The target was the single-stranded DNA-binding protein, mitochondrial-like isoform X1, from Comatulida, possibly just one domain of it. The site combined a helical stretch with neighbouring strand and loop residues and part of the chain's C-terminal end.

Target sequence: MLRRSLIWVVAQRWMSSEPTRVEKSVNKVVLIGRIGREPEMRGSQENPCTAFPLATSENFKDKTGEYQQKTQWHRIVIFRPWLKDTVYTYAKKGSRIYLEGKIEYGQYTDDDGNTNFTTSVVADDVIFLDHRSGWTYWLE

The binder was a 116-residue nanobody, numbered here sequentially rather than by an antibody scheme.

Starting sequence: QVQLVESGGGLVRTGGSLRLSCAASGSDARYYVKKWYRQAPGLQREWIATIFPNGKTEYASSVEGRFTGSRENEETVYLYLNNLEPEDTAVYYCEVLNLLTEEPYWGQGTQVTVSS

Predicted complex (target, then binder):
């Protein structure tokens, strides 16, 4: 709860002023990359999402002086109703997109009882960058 | 302006079938997602199926295997209700979500009544 929750009395806290201030923070992720496989509808019926992997690549010079390519895969999830449906409808494996969102961490217990940690980018906006698709004409 | 017409409800015996129709016309019709909901008296409205503009479909677990959605054209989708049970008795609604404008539109509902 609020910063003042470290204090003595939960009940007395309600008798004071209403102003609650959350210290400013920033959680922002921006990616441009290619969708690695067809987006899927996931999540519960009450909170559905569209999910897919996104690839980003970079070149670097290794210690032997040779150039190498490093590809990283980002787990993307979209909950915003119209955006999740748009991406689910029009995005394909290989689509090039720009996205903005935030990083979130989660965990789950698998069938063997092991705890597994996940990292996801929750996208709040997606722009399709592939101009050769018929549907990109509509988004312009 | 979206013109939204639902039809196909009626009275049917247990085990029977119906075809519901949702027709939504407008200049943006190719961007319409059609979502089917139902509401029995005294219960909350329940999502049951979504038909996307590209023909993809999603179903609630309560109806999967019995109900089938299909896209006829940009304006019209059908929901085929098979193996109906009395518990399926409800008013069925079509919601149209315009993906371009982010505006939802609701139909008036069509009554489905399943008798024993």
């Amino acid at each position: 709860m609020l910063r003042r929750s470290l204090i003595w009395v939960v009940a007395q806290r309600w008798m004071s002023s209403e102003p609650t201030r959350v210290e400013k923070s920033v959680n922002k992720v921006v990616l441009i990359g290619r969708i690695g496989r067809e987006p899927e509808m996931r999540g519960s019926q009450e909170n559905p999402c569209t999910a897919f992997p996104l690839a980003t690549s970079e070149n670097f010079k290794d210690k032997t002086g040779e150039y190498q390519q490093k590809t990283q895969w980002h787990r993307i999830v979209i909950f915003r109703p119209w955006l999740k449906d748009t991406v689910y409808t029009y995005a394909k494996k290989g689509s090039r997109i720009y996205l903005e969102g935030k990083i979130e961490y989660g965990q789950y217990t698998d069938d063997d009882g092991n705890t597994n940690f996940t990292t996801s980018v929750v996208a709040d906006d997606v722009i399709f960058l592939d101009h050769r698709s018929g549907w990109t004409y509509w988004l312009e | 302006q979206v013109q939204l017409v639902e039809s196909g409800g009626g009275l049917v015996r247990t085990g029977g079938s119906l075809r519901l129709s949702c027709a939504a016309s407008g200049s943006d019709a190719r961007y319409y997602v059609k979502k089917w909901y139902r509401q029995a008296p005294g219960l909350q409205r329940e999502w049951i199926a979504t038909i996307f503009p590209n023909g993809k479909t999603e179903y609630a677990s309560s109806v999967e295997g019995r109900f089938t959605g299909s896209r006829e054209n940009e304006e019209t989708v059908y929901l085929y209700l098979n193996n109906l049970e009395p518990e399926d008795t409800a008013v069925y609604y079509c919601e149209v979500l315009n993906l371009l404008t982010e505006e939802p539109y609701w139909g008036q509902g069509t009554q489905v009544t399943v008798s024993s």

All structures and binding effects described here were computed, and only experiments could confirm them. Each candidate was made from, and compared with, the best design so far, called the parent.

In the starting model, the binder's CDR2 lay against the target's Met41, Asp85, Tyr88 and Thr89 and reached Glu38. CDR1 formed a salt bridge to the target's Asp85, CDR3 rested on its Trp82 and Asp85, and the framework met its Gln45.

With lysine 56 to glutamine and glutamate 102 to phenylalanine, predicted binding was impaired. In the parent, Lys56 of CDR2 had formed a salt bridge with the target's Glu38 and a hydrogen bond to the Tyr88 backbone, while Glu102 of CDR3 lay against the target's Trp82. The candidate could not be placed reliably. Neutral glutamine could not have kept the salt bridge, a plausible cost, though either swap may have been responsible.

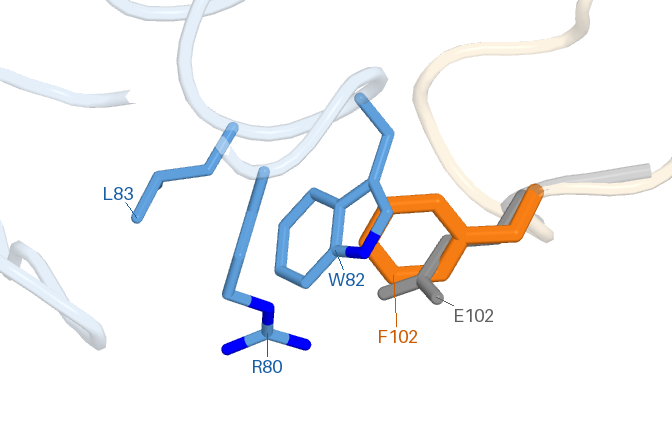
Glutamate 102 to phenylalanine, overlaid on the parent's pose near the target's Arg80, Trp82 and Leu83, with the old side chain gray, the new one orange and target residues blue. Only one of the repeated predictions is pictured each time, with dashes for its possible hydrogen bonds; some don't hold up in repeat predictions, and the text doesn't count them.

On swapping lysine 56 to asparagine and leucine 99 to aspartate, modelled binding suffered, and no dependable pose emerged. Position 56 again lost its charge. Leu99 in CDR3 had rested against the target's Asp85, so an aspartate there would probably have set two negative charges side by side.

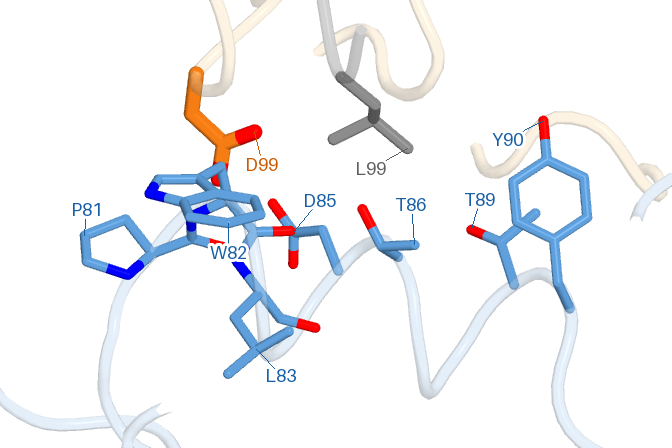
Leucine 99 to aspartate, overlaid on the parent's pose near the target's Trp82, Asp85, Thr86 and Thr89.

In terms of predicted binding, tyrosine 31 to histidine with leucine 97 to proline was a step backward from the parent. Tyr31 in CDR1 had only grazed the target's Tyr90, whereas Leu97 in CDR3 sat against its Trp82. The candidate's placement was uncertain. Proline restricts the backbone and may have distorted the base of CDR3.

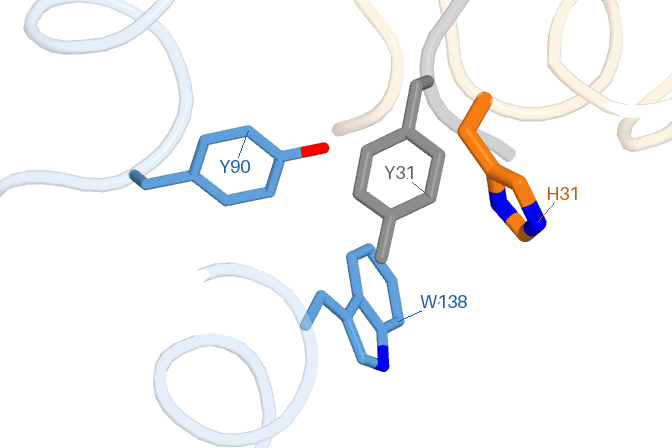
Tyrosine 31 to histidine, overlaid on the parent's pose near the target's Tyr90 and Trp138.

The candidate with threonine 101 to arginine and glutamate 103 to threonine was predicted to bind less strongly than the parent, and its pose was unresolved. Neither CDR3 position had been in regular contact with the target, so the contacts did not explain the loss.

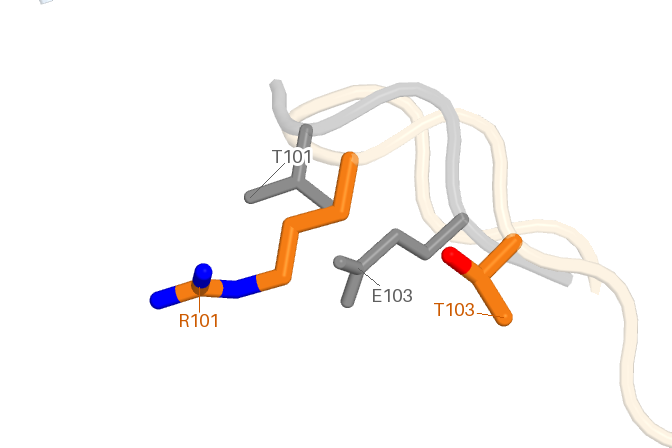
Threonine 101 to arginine and glutamate 103 to threonine, with no target residue near enough to draw.

Where phenylalanine 52 to tyrosine and lysine 56 to arginine were made, predicted affinity climbed. Phe52 in CDR2 had lain against the target's Met41, Asp85 and Tyr88. Tyrosine gave up Met41 but added a hydrogen bond to Asp85, as its hydroxyl allows. Arg56 kept the salt bridge to the target's Glu38 and hydrogen-bonded to Tyr88 and the Pro39 backbone. Both swaps offered extra hydrogen-bond donors to an oxygen-rich patch, which probably helped. In CDR3, Leu99 and Leu100 also gained contact with the target's Thr89 and Tyr137, respectively. This candidate became the parent.

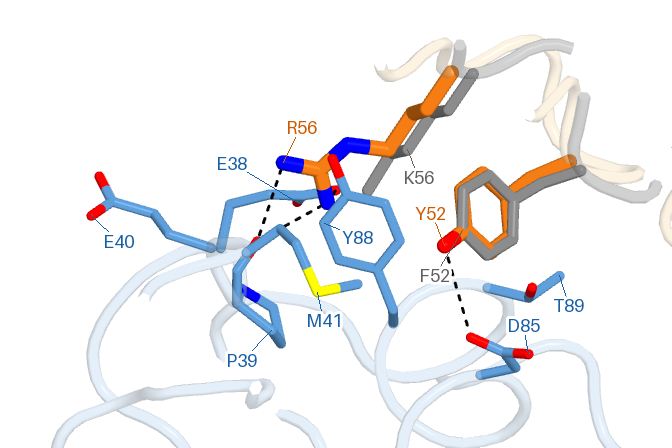
Phenylalanine 52 to tyrosine and lysine 56 to arginine, with the target's Glu38, Pro39, Met41, Asp85 and Tyr88.

Under arginine 56 to threonine and glutamate 102 to arginine, computed binding was severely impaired, leaving no trustworthy pose. Threonine was uncharged and probably too short to reach the target's Glu38 and Pro39. The second swap reversed a charge beside the target's Trp82, and its share of the loss could not be separated.

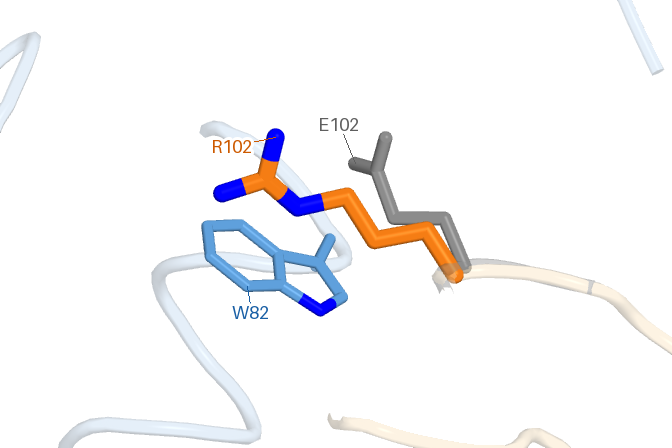
Glutamate 102 to arginine, overlaid on the parent's pose beside the target's Trp82.

With tyrosine 31 to phenylalanine and lysine 35 to tyrosine, predicted binding suffered badly, and the model found no settled arrangement. In this parent, Tyr31 lay against the target's Tyr90 and Trp135, while Lys35 of CDR1 paired with the target's Asp85 despite the like charge of Lys84 nearby. Phenylalanine preserved the ring at 31, so replacing the charged lysine with a bulky aromatic seemed the likelier cause.

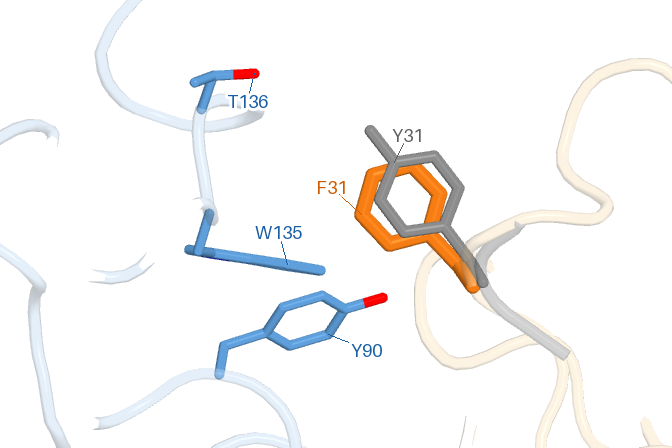
Tyrosine 31 to phenylalanine, overlaid on the parent's pose near the target's Tyr90, Trp135 and Thr136.

For modelled binding, combining alanine 29 to serine, tyrosine 31 to phenylalanine, tyrosine 52 to phenylalanine and arginine 56 to lysine was a long step backward. No reliable pose was obtained. Ala29 in CDR1 had made no lasting contact. The CDR2 swaps restored the starting residues, removing the hydroxyl and guanidinium groups that had served the target's Asp85 and Pro39, which may explain much of the drop.

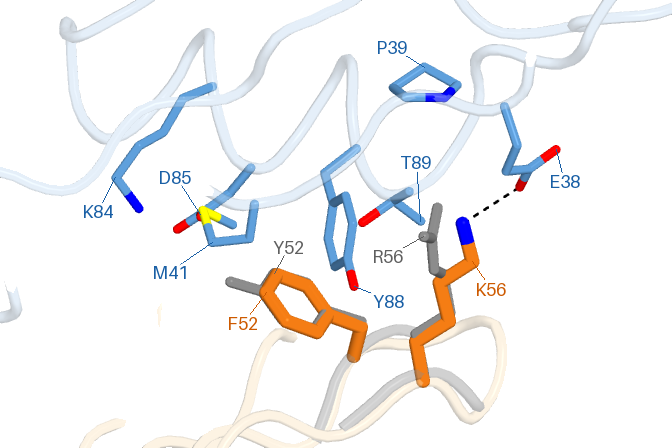
Arginine 56 to lysine and tyrosine 52 to phenylalanine, with the target's Glu38, Pro39, Asp85 and Tyr88.

The candidate carrying valine 33 to threonine and lysine 34 to histidine was expected to bind far less strongly than the parent, and it could not be positioned with confidence. Neither CDR1 residue had consistently touched the target, so any cause was presumably indirect.

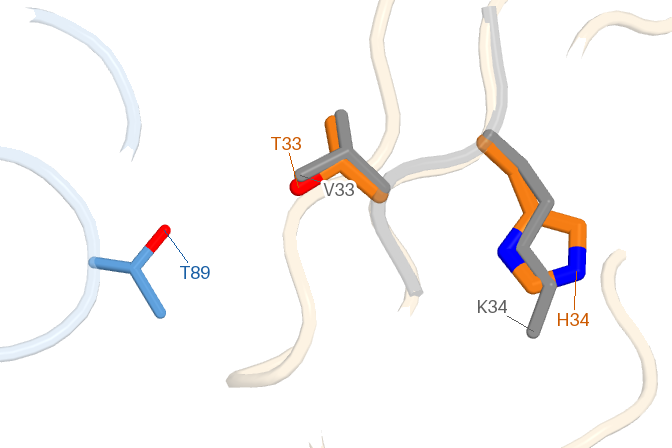
Valine 33 to threonine and lysine 34 to histidine, overlaid on the parent's pose near the target's Thr89.

When lysine 34 to histidine was paired with glutamate 103 to threonine, computed affinity rose. His34 stayed out of contact, and Thr103 merely brushed the target's Trp82. The larger changes lay elsewhere: the binder's Leu97 and Pro104 settled against Trp82, and its Arg30 backbone hydrogen-bonded to the target's Tyr90. These gains apparently outweighed losing the Lys35 salt bridge and some contact between CDR2 and the target's Tyr88. Both swaps had appeared in losing candidates, so their effect seemed to depend on the accompanying changes. Both were carried forward.

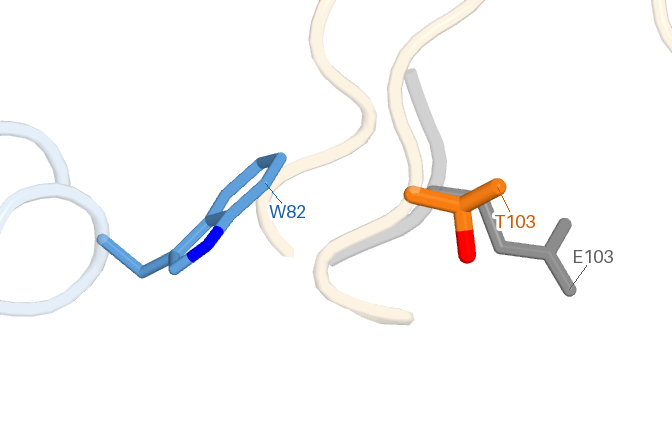
Glutamate 103 to threonine, beside the target's Trp82.

Predicted binding under tyrosine 31 to histidine and tyrosine 52 to glycine was impaired. His31 hydrogen-bonded to the target's Tyr90 in place of the old ring's packing against Tyr90 and Trp135. Gly52 retained none of tyrosine's contacts with the target's Asp85 and Tyr88. The binder shifted, recovering its Lys35 salt bridge but losing the hold of Asn54 on the target's Thr89 and of Arg30 on Tyr90. The ring at 52 had probably helped seat CDR2.

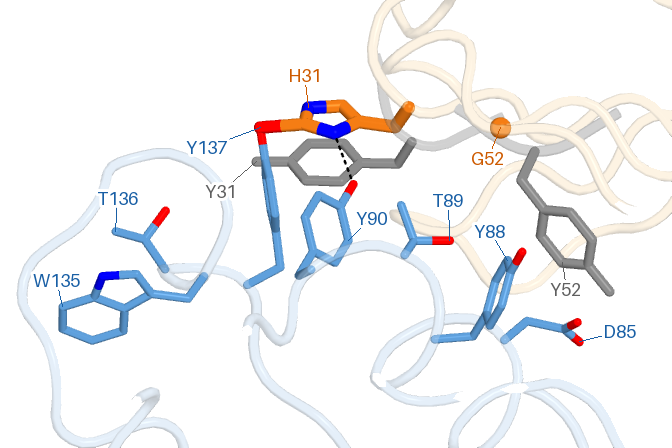
Tyrosine 31 to histidine and tyrosine 52 to glycine, with the target's Asp85, Tyr88, Thr89, Tyr90 and Trp135.

On changing arginine 30 to leucine and glutamate 102 to leucine, modelled binding suffered heavily, with no credible pose. Arg30 in CDR1 had bonded to the target's Tyr90 through its backbone, which leucine could also offer, and Glu102 had lain against the target's Trp82. The contacts gave no clear reason, but a more hydrophobic residue beside tryptophan was evidently no guarantee of a gain.

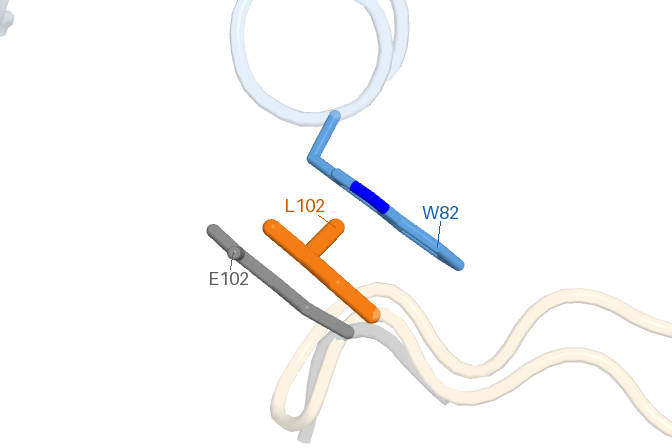
Glutamate 102 to leucine, overlaid on the parent's pose beside the target's Trp82.

In predicted binding, leucine 100 to isoleucine with proline 104 to leucine was a major step back from the parent. These CDR3 residues had rested on the target's Trp135 and Trp82, respectively, and the candidate's pose was indeterminate. Both replacements were hydrophobic, so shape may have mattered: isoleucine branches closer to the backbone, and leucine projects farther than proline.

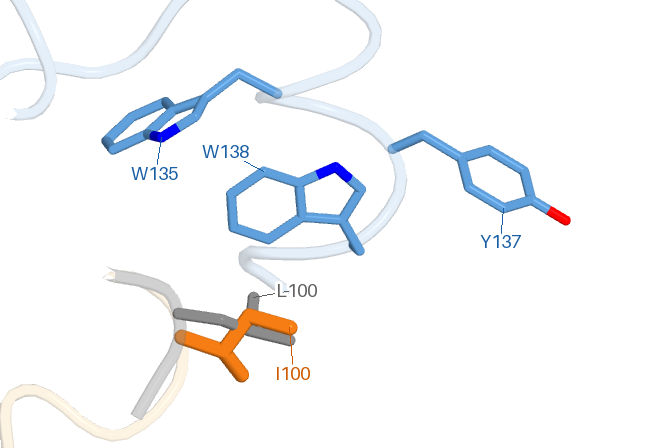
Leucine 100 to isoleucine, with the target's Trp135, Tyr137 and Trp138.

The candidate with glutamate 58 to valine and proline 104 to asparagine was predicted to bind more strongly than the parent. Glu58 in CDR2 had touched the target's Met41 and hydrogen-bonded to Tyr88. Valine gave up that bond but fitted against both residues, suggesting that a small nonpolar group suited this methionine and aromatic surface. Asn104 only skimmed the target's Trp82, where proline had made fuller contact. Neither swap was tested alone, and both passed into the new parent.

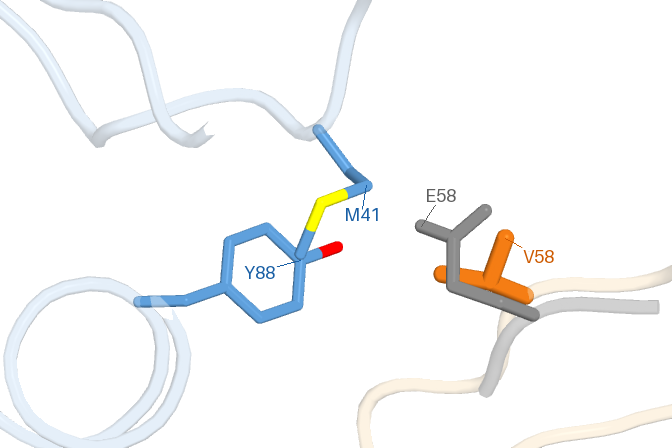
Glutamate 58 to valine, with the target's Met41 and Tyr88.

Where tyrosine 31 to phenylalanine, threonine 57 to valine, leucine 97 to glycine and threonine 101 to arginine were combined, predicted affinity climbed. Phe31 kept the contacts with the target's Tyr90 and Trp135 and added Leu139, consistent with a hydrophobic patch that needed no hydroxyl. Gly97 gave up most contact with the target's Trp82, while positions 57 and 101 stayed off the interface. The binder's Lys35 regained its salt bridge to the target's Asp85. Credit could not be divided among the swaps, and all were kept.

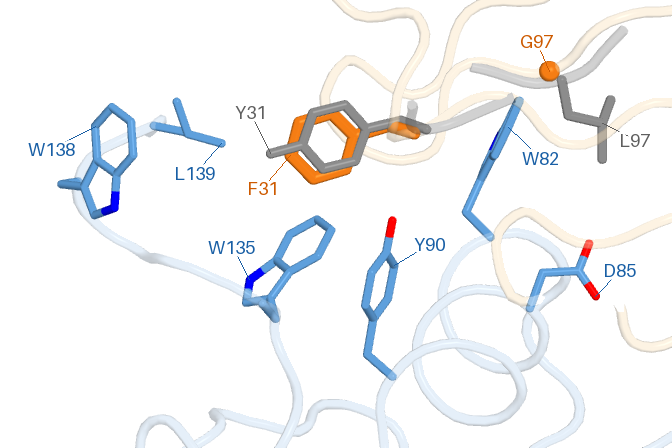
Tyrosine 31 to phenylalanine and leucine 97 to glycine, with the target's Trp82, Tyr90, Trp135 and Leu139.

Under tyrosine 52 to histidine and leucine 99 to lysine, computed binding was greatly impaired, and no convincing pose was found. The shorter histidine may have failed to bond to the target's Asp85 while covering Tyr88. Lysine might have paired with Asp85, but it replaced a leucine that also made nonpolar contact with the target's Trp82.

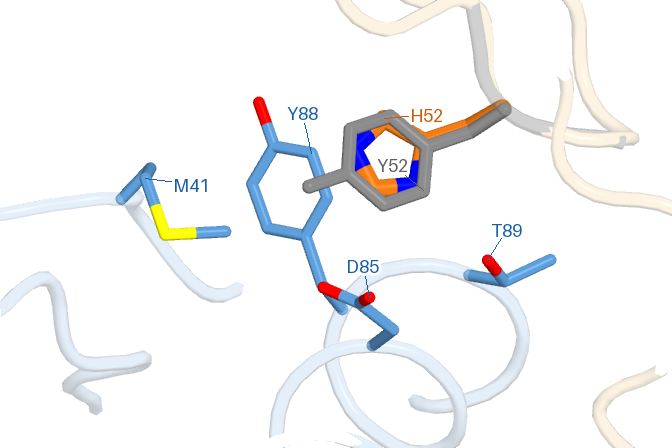
Tyrosine 52 to histidine, overlaid on the parent's pose near the target's Met41, Asp85, Tyr88 and Thr89.

With arginine 56 to histidine and leucine 99 to proline, predicted binding suffered sharply, and the placement was again unreliable. Histidine, short and mostly neutral, was unlikely to reproduce arginine's links to the target's Glu38, Pro39 and Tyr88. Proline removed leucine's reach toward the target's Trp82 and Asp85 and may also have bent CDR3.

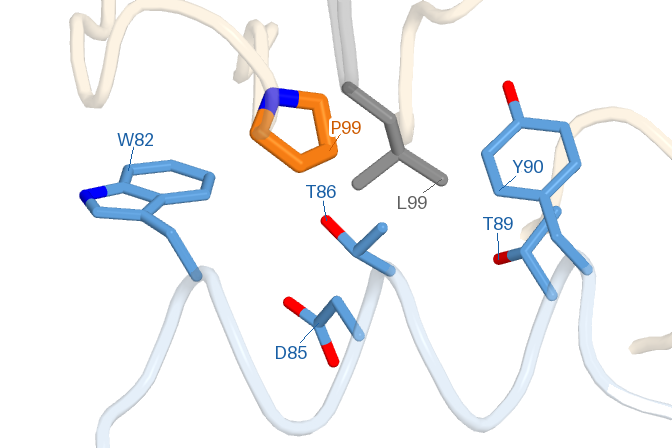
Leucine 99 to proline, with the target's Trp82, Asp85, Thr86 and Thr89.

The best design overall was the candidate that introduced Phe31, Val57, Gly97 and Arg101, having inherited His34, Tyr52, Arg56, Val58, Thr103 and Asn104. It was predicted to bind far better than the starting nanobody, with a confidently modelled interface.

Final sequence: QVQLVESGGGLVRTGGSLRLSCAASGSDARFYVHKWYRQAPGLQREWIATIYPNGRVVYASSVEGRFTGSRENEETVYLYLNNLEPEDTAVYYCEVGNLLRETNYWGQGTQVTVSS

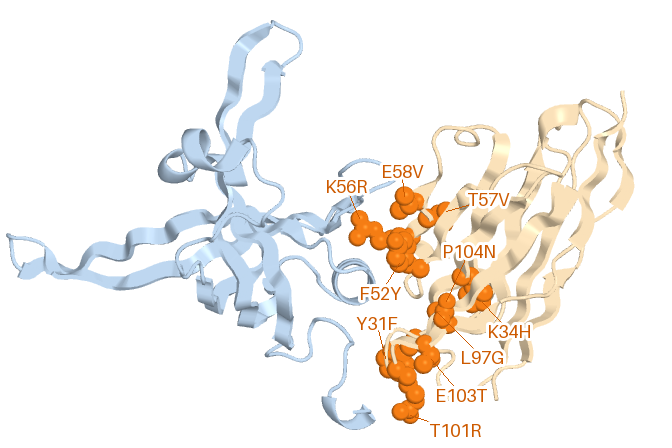
The final complex, with the target pale blue, the binder pale orange and the side chains that differ from the start shown as orange spheres.

Taken together, the predictions favored polar partners for the target's acids and close packing on its aromatic residues. On the binder, that meant a long, positive arginine at 56 for the target's Glu38, Pro39 and Tyr88, and a tyrosine at 52 to bond to Asp85 while lying against Tyr88. Lysine at 35 also served Asp85, although its salt bridge came and went. The favored nonpolar residues were phenylalanine at 31 for the target's Tyr90, Trp135 and Leu139, valine at 58 for Met41 and Tyr88, leucine at 99 for Trp82 and Asp85, and leucine at 100 for Trp135. The binder's Pro53 and Asn54 held the target's Thr89, and its Trp47 and Ser61 held Gln45, but these were never varied.

The predictions disfavored shorter, neutral residues at binder position 56, loss of the tyrosine at 52, a charge or proline at 99, and replacement of Glu102 beside the target's Trp82. Because swaps always came in combination, these warnings were inferences, and several swaps from losing candidates ended up in the best design alongside different partners.